User: The target is a PrcB C-terminal domain-containing protein from Gammaproteobacteria, possibly just one domain of it, and I have a 71-residue minibinder for it.

Target: MLGKSSGAFIRAAASLCLLLSAAGCGLMKTVPEPEDVRISEVRRSIHCGTEQRHAALSYFPTPEDWLGWQADRGLQIVSADKLPDGPLLLLEMGQRRTGGYFIEPKPDATIDRDRVMWLAGEWTRPGKDRMVTQMLTSPCVLLSIPPRDYRGFRIIDQNEELRSSLDLS

Starting binder: DNFDVIKLTIERKGKIFNIRIDKDQSLPEGLVSVSIKVKDLEKDETSGYEFIVPYKDVEKLLKKFFKKVLG

Here is the predicted structure of the unmutated complex.
Amino acid sequence: MLGKSSGAFIRAAASLCLLLSAAGCGLMKTVPEPEDVRISEVRRSIHCGTEQRHAALSYFPTPEDWLGWQADRGLQIVSADKLPDGPLLLLEMGQRRTGGYFIEPKPDATIDRDRVMWLAGEWTRPGKDRMVTQMLTSPCVLLSIPPRDYRGFRIIDQNEELRSSLDLS
Amino acid sequence: DNFDVIKLTIERKGKIFNIRIDKDQSLPEGLVSVSIKVKDLEKDETSGYEFIVPYKDVEKLLKKFFKKVLG
Repeated sequence: MLGKSSGAFIRAAASLCLLLSAAGCGLMKTVPEPEDVRISEVRRSIHCGTEQRHAALSYFPTPEDWLGWQADRGLQIVSADKLPDGPLLLLEMGQRRTGGYFIEPKPDATIDRDRVMWLAGEWTRPGKDRMVTQMLTSPCVLLSIPPRDYRGFRIIDQNEELRSSLDLS
Repeated sequence: DNFDVIKLTIERKGKIFNIRIDKDQSLPEGLVSVSIKVKDLEKDETSGYEFIVPYKDVEKLLKKFFKKVLG
């Protein structure tokens, strides 16, 4: 509407914004726009050391945080000289009774206005002919993600169903 | 033999095969993981296959796998 608004309306709107800036209007003005980002696989493994069956997400702000976590589980998934700089995200499927399960995250993710990263991926299970290794596995994939002030992470599968959530606050 | 991961994609007879050969440090020396994802385009179905074999046996494994799946 390009109408001829009265000066009182314009001044009232400006005054309200000024008052809210003192209490909360400024917070609304700093909300980041959604962002599409690239993510990359650092390593995939079928032996990630969990006995729980549920999917999980774990956030490592630095490569040193990952190295500590890996050591605490007695794992050697990736050596320090092969880790990229920056934060890492581990996606675990949980323990399975056979091989033939894997997770394949898409290389693109979205960071929403609430600073939550949304990942999409394909979750694969064994074929009925069972041409797979008959041993316990715990599939996972370690990802390199851009450095941001994350509030959390979500992973959805190929059917748009939520598989795991992580909140950092 | 100096590889971390080899990836191959083959489309044949209405199926897409995504093959991944991992020389994972968590495996005993000389062994690799061979992961095969098969997407049946007609049935819209996806199945996972996984084998742990000596690297020298990967070609033989893949030949047997394709013969069994494709007839």

What is the site like?

Expert: It spans target strands carrying E41, R44, F102, E104 and E122, and loops carrying I46, G99, G100 and much of R125 to M135. The binder's fourth strand runs along that last stretch. Every structure here is a prediction, and every statement about binding is inferred from those models without measurement.

User: The starting binder is the parent for the first step. What does K37→H + G48→H do?

Expert: It is predicted to destabilize the complex severely. In the parent, K37 forms salt bridges with the target's E104 and E122, while G48 makes backbone hydrogen bonds to its R125 and G127. Histidine is mostly neutral at 37 and may crowd 48, but the variant has no reliable placement to confirm either idea.

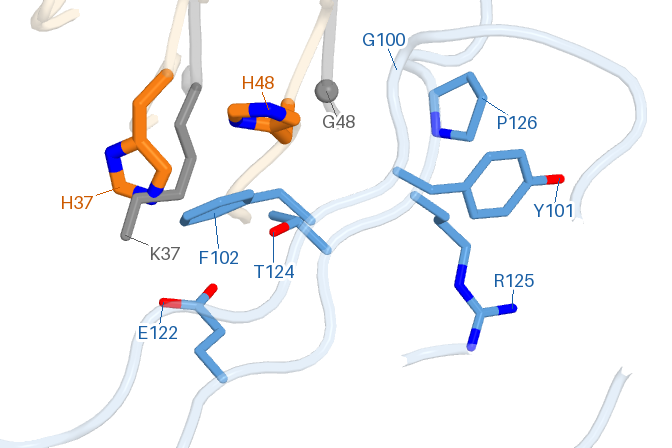
K37→H + G48→H near target F102, E122 and R125, with old side chains gray, new ones orange and target residues blue. These views use one predicted model apiece and draw its polar contacts as dashes; a bond that most other predictions lack is treated as absent in the text.

User: What about R20→K + K37→F?

Expert: Predicted affinity is far lower, and the binder's position is uncertain. The parent's R20 pairs with target E41, which lysine could in principle still do. Phenylalanine at 37 cannot pair with the target's two glutamates, a plausible cost, though the replacements aren't tested separately.

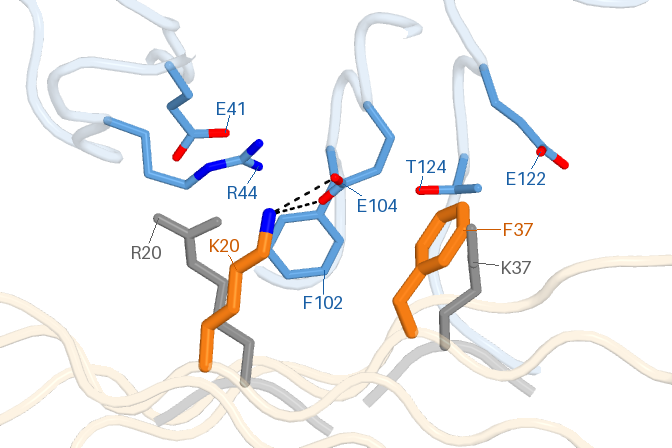
R20→K + K37→F with target E41, R44, F102, E104 and E122.

User: And E50→A + I52→V, both in the fourth strand?

Expert: The modelled interface deteriorates sharply. Both positions keep their backbone hydrogen bonds to target T133. However, A50 loses the glutamate's contact with target I46 and its hydrogen bond to the G100 backbone, and V52 falls short of target M135. Backbone pairing apparently needs support from side chains with enough reach.

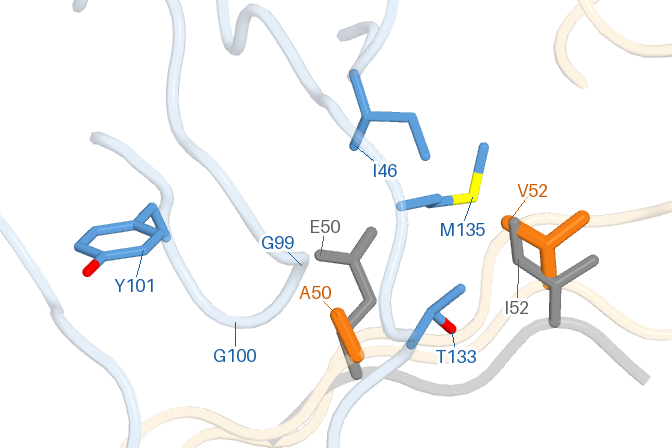
E50→A + I52→V beside target I46, G100, T133 and M135.

User: How does K23→H + E50→K fare?

Expert: The pair is predicted to destabilize the complex greatly, leaving no trustworthy binding arrangement. The parent's K23, in a loop, only grazes target R43, while E50 fits against target I46 and G99. Lysine cannot accept a hydrogen bond from that target loop as glutamate does, and its charge may be poorly accommodated there.

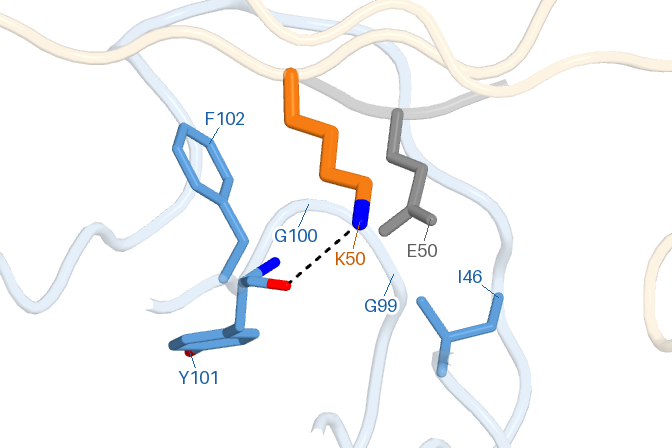
E50→K among target I46, G99, G100 and F102.

User: What happens with S26→K + Y49→E?

Expert: Predicted affinity drops a long way. K26 reaches target Q76, where serine only brushed S45 and H47. E49 gains a salt bridge with target R130 and a hydrogen bond to the M131 backbone, but gives up tyrosine's packing against G127, D129 and M131 and its hydrogen bond to D129. The new contacts may be poor compensation for a broad aromatic surface.

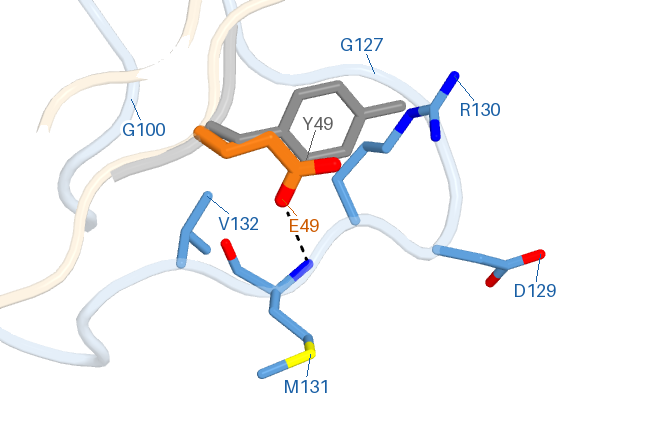
Y49→E with target G127, D129, R130 and M131.

User: And Y49→E + F51→Y?

Expert: The modelled interface deteriorates. E49 again trades the tyrosine's contacts for target R130. Y51 still rests on target M131, but the binder's helix residues F65 and K68 lose touch with it. Both E49 variants loosen the packing around M131, suggesting that this enclosure matters.

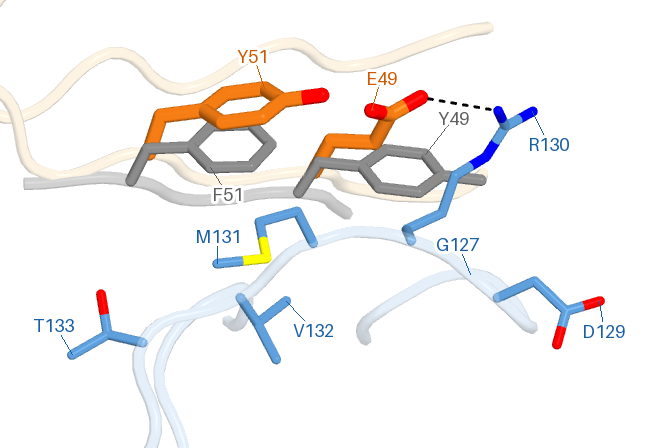
Y49→E + F51→Y near target D129, R130 and M131.

User: What does G48→D + E50→I give?

Expert: Much lower predicted affinity, with no dependable pose. Aspartate adds bulk and charge where glycine lies against the target's backbone. Isoleucine branches close to its own backbone and may fit less easily by target G99 than glutamate does. Both explanations are tentative.

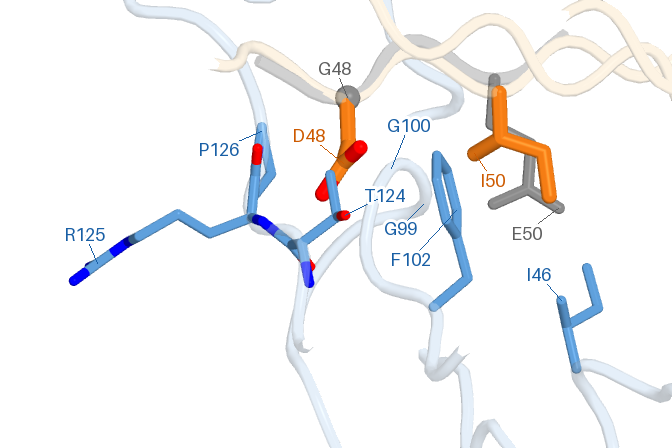
G48→D + E50→I, laid onto the parent's pose, near target I46, G99, R125 and P126.

User: How about R20→M + F51→L?

Expert: They are predicted to destabilize the complex substantially. M20 still lies against target R44 but loses the salt bridge to E41, and binder S35 loses its hydrogen bond to R44. L51 keeps contact with target M131 and adds V132, while binder D22 gains a salt bridge to R43. This mixed exchange doesn't clearly explain so large a loss.

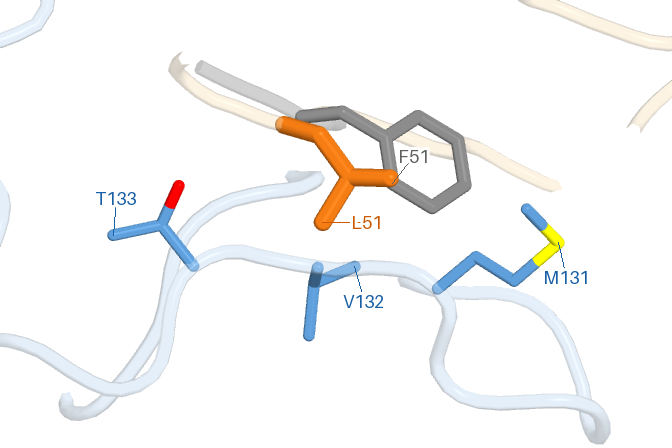
F51→L beside target M131, V132 and T133.

User: What about D4→G + I36→V?

Expert: Predicted affinity is essentially unchanged, so the parent stays. G4 gives up a loop salt bridge with target K82, and position 36 only skims target F102 with either side chain. The bridge looks dispensable, although a new one between binder D22 and target R43 may offset its loss.

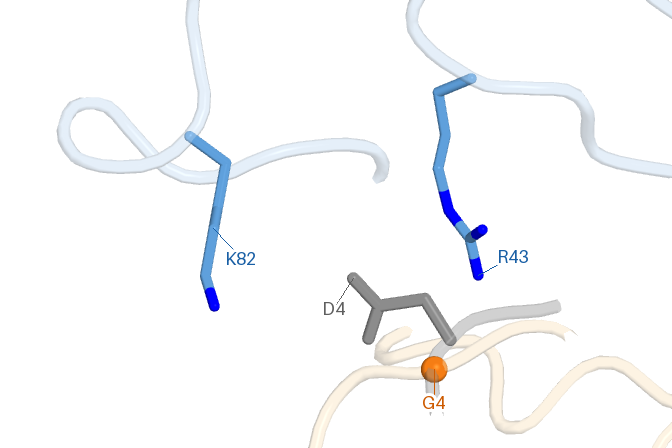
D4→G with target R43 and K82.

User: And D4→K + K37→Y?

Expert: The modelled interface deteriorates. K4 finds no lasting partner. Y37 touches target E104 but loses both salt bridges and the packing against F102 and E122, even as binder T46 picks up E122. Since D4 can go at little apparent cost, losing the charge at 37 is the likelier cause.

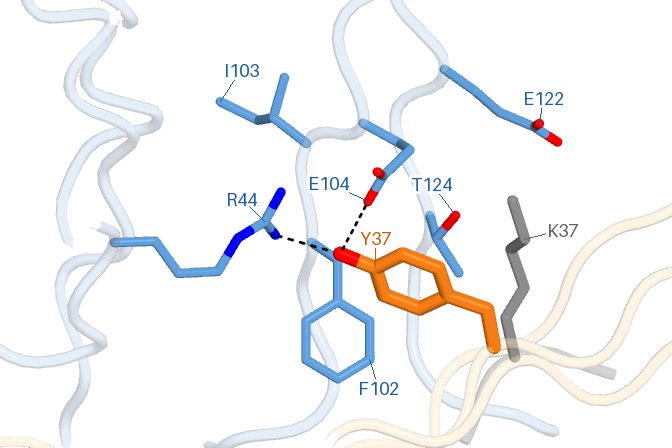
K37→Y near target F102, E104 and E122.

User: What comes of I52→P + F65→R?

Expert: The combination is predicted to destabilize the complex. Proline has no backbone NH to donate, and P52 loses the hydrogen bond to target T133 along with the M135 contact. R65 leaves target M131, as do binder F51 and K68. Both strand pairing and hydrophobic cover suffer, so either replacement could be responsible.

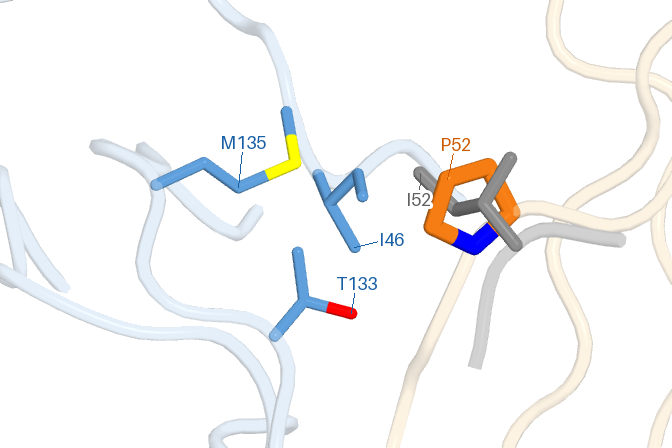
I52→P with target I46, T133 and M135.

User: How does K37→R + S47→A turn out?

Expert: Predicted affinity is higher, and this becomes the parent. R37 keeps the salt bridges to target E104 and E122 and still lies against F102. Its broad guanidinium group may suit two carboxylates well. A47, like serine, has only marginal contact with the target, though alanine could affect the strand itself. Binder D22 also pairs with target R43, and S26 hydrogen-bonds to S45, so the credit can't go to arginine alone.

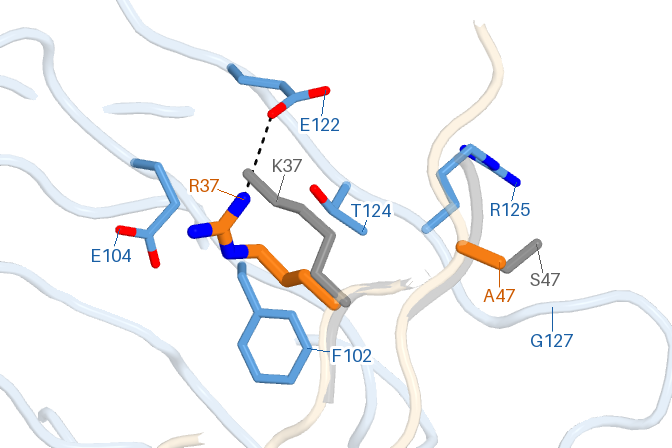
K37→R + S47→A near target F102, E104, E122 and T124.

User: From that parent, what does R20→Q + T46→V do?

Expert: The modelled interface deteriorates badly. Q20 loses the salt bridge to target E41, though it also removes a positive charge near R43 and R44. V46 packs against target E122 and T124 but lacks threonine's hydroxyl for hydrogen bonding to E122. Binder R37 also slips off target F102. Several small losses may add up.

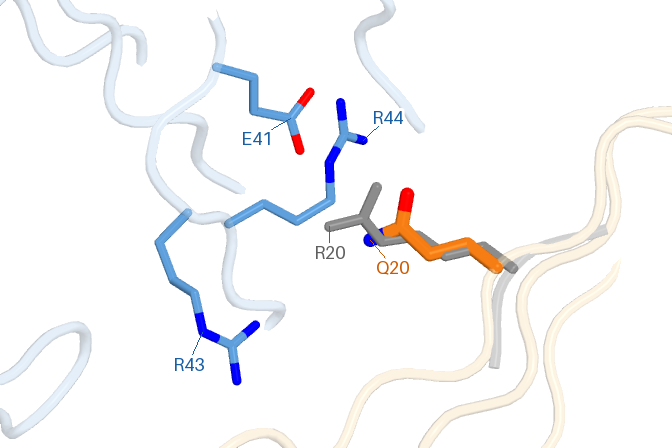
R20→Q with target E41, R43 and R44.

User: And T46→V + E50→M?

Expert: Predicted affinity holds about level, and the parent is retained. V46 again lacks the hydrogen bond to target E122. M50 gives up hydrogen bonds to the target's G100 and M131 and contact with F102, but reaches I46 and keeps the backbone pairing with T133. A charge at 50 therefore seems unnecessary, though a gain and a loss could be cancelling.

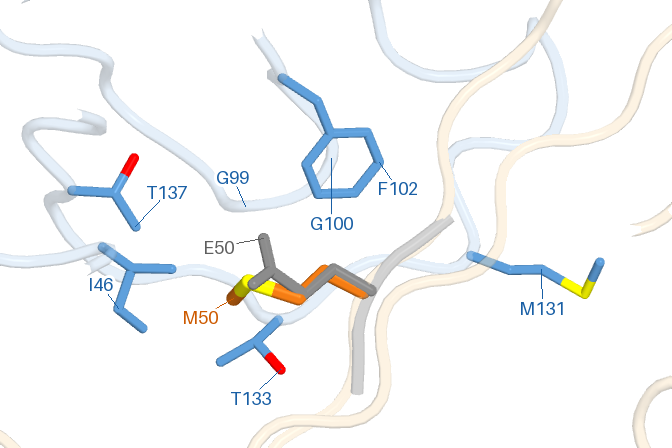
E50→M among target I46, G99, F102 and T133.

User: What about S35→T + T46→P?

Expert: It is predicted to destabilize the complex strongly. T35 makes less contact with target F102 than serine does. P46 loses the hydrogen bond to target E122 and may distort the binder's fourth strand. Binder K39 gains a salt bridge with E122, but R37 loses its bridge to E104, suggesting a disturbed fit across the acidic patch.

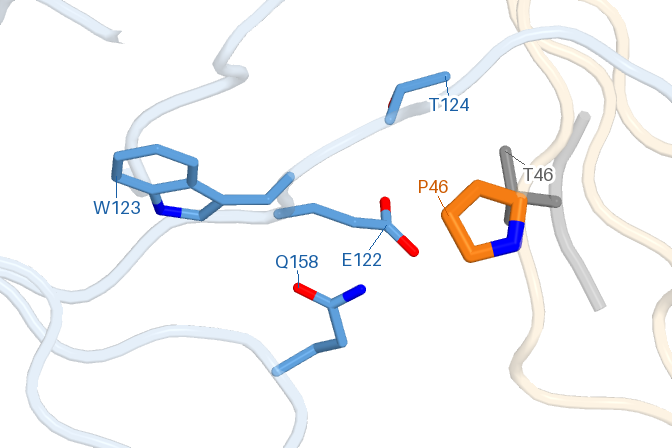
T46→P beside target E122, W123 and T124.

User: And R20→Q + E50→M?

Expert: The modelled interface improves, and both replacements are carried forward. M50 packs against target I46, G99 and F102 while keeping the backbone bonds to T133. Q20 hardly contacts the target, shedding both the E41 bridge and the likely repulsion from R43 and R44. Nearby, binder D24 settles against target I46, and Q25 hydrogen-bonds to S45 and the H47 backbone. Neither replacement raises predicted affinity when paired with T46→V, so the gain may depend on their combination or on keeping T46.

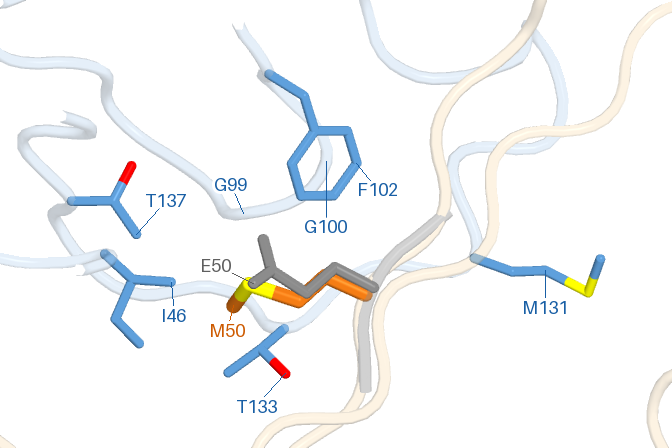
E50→M with target I46, G99, G100, F102 and T133.

User: Which design is best overall?

Expert: That last one, carrying R20→Q + K37→R + S47→A + E50→M. Its predicted affinity is far higher than the starting binder's, and its interface is modelled with confidence.

Final binder: DNFDVIKLTIERKGKIFNIQIDKDQSLPEGLVSVSIRVKDLEKDETAGYMFIVPYKDVEKLLKKFFKKVLG

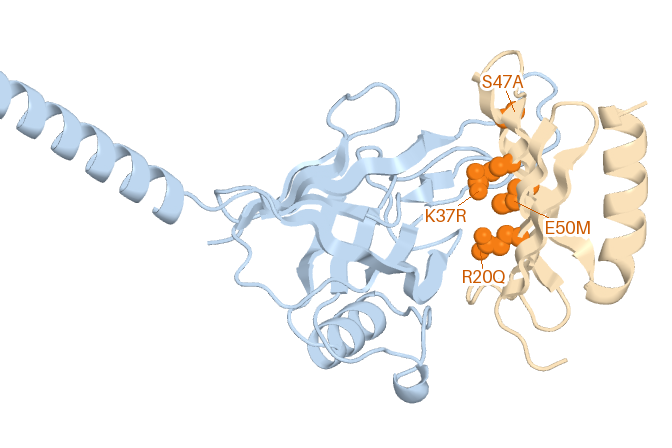
The whole final complex, with the target pale blue, the binder pale orange and the changed side chains as orange spheres.

User: So what does this target want from a binder?

Expert: The predictions favor a strand whose backbone bonds to target R125, G127 and T133, with glycine at binder position 48 and a long, unbranched side chain such as methionine at 50. They favor enclosing target M131 with binder Y49, F51, F65 and K68, and keeping I52 against target M135.

The target's E104 and E122 call for a positive residue at binder 37, arginine in the best design, supported by T46's hydroxyl. Along the target's R43 to H47, the best model places the binder's polar D22 to S26 segment, with neutral Q20 nearby.

The predictions disfavor rings at binder 37, added bulk at 48, glutamate at 49, alanine, lysine or isoleucine at 50, and proline at 46 or 52. Each of these comes with a second replacement, so these preferences remain inferences.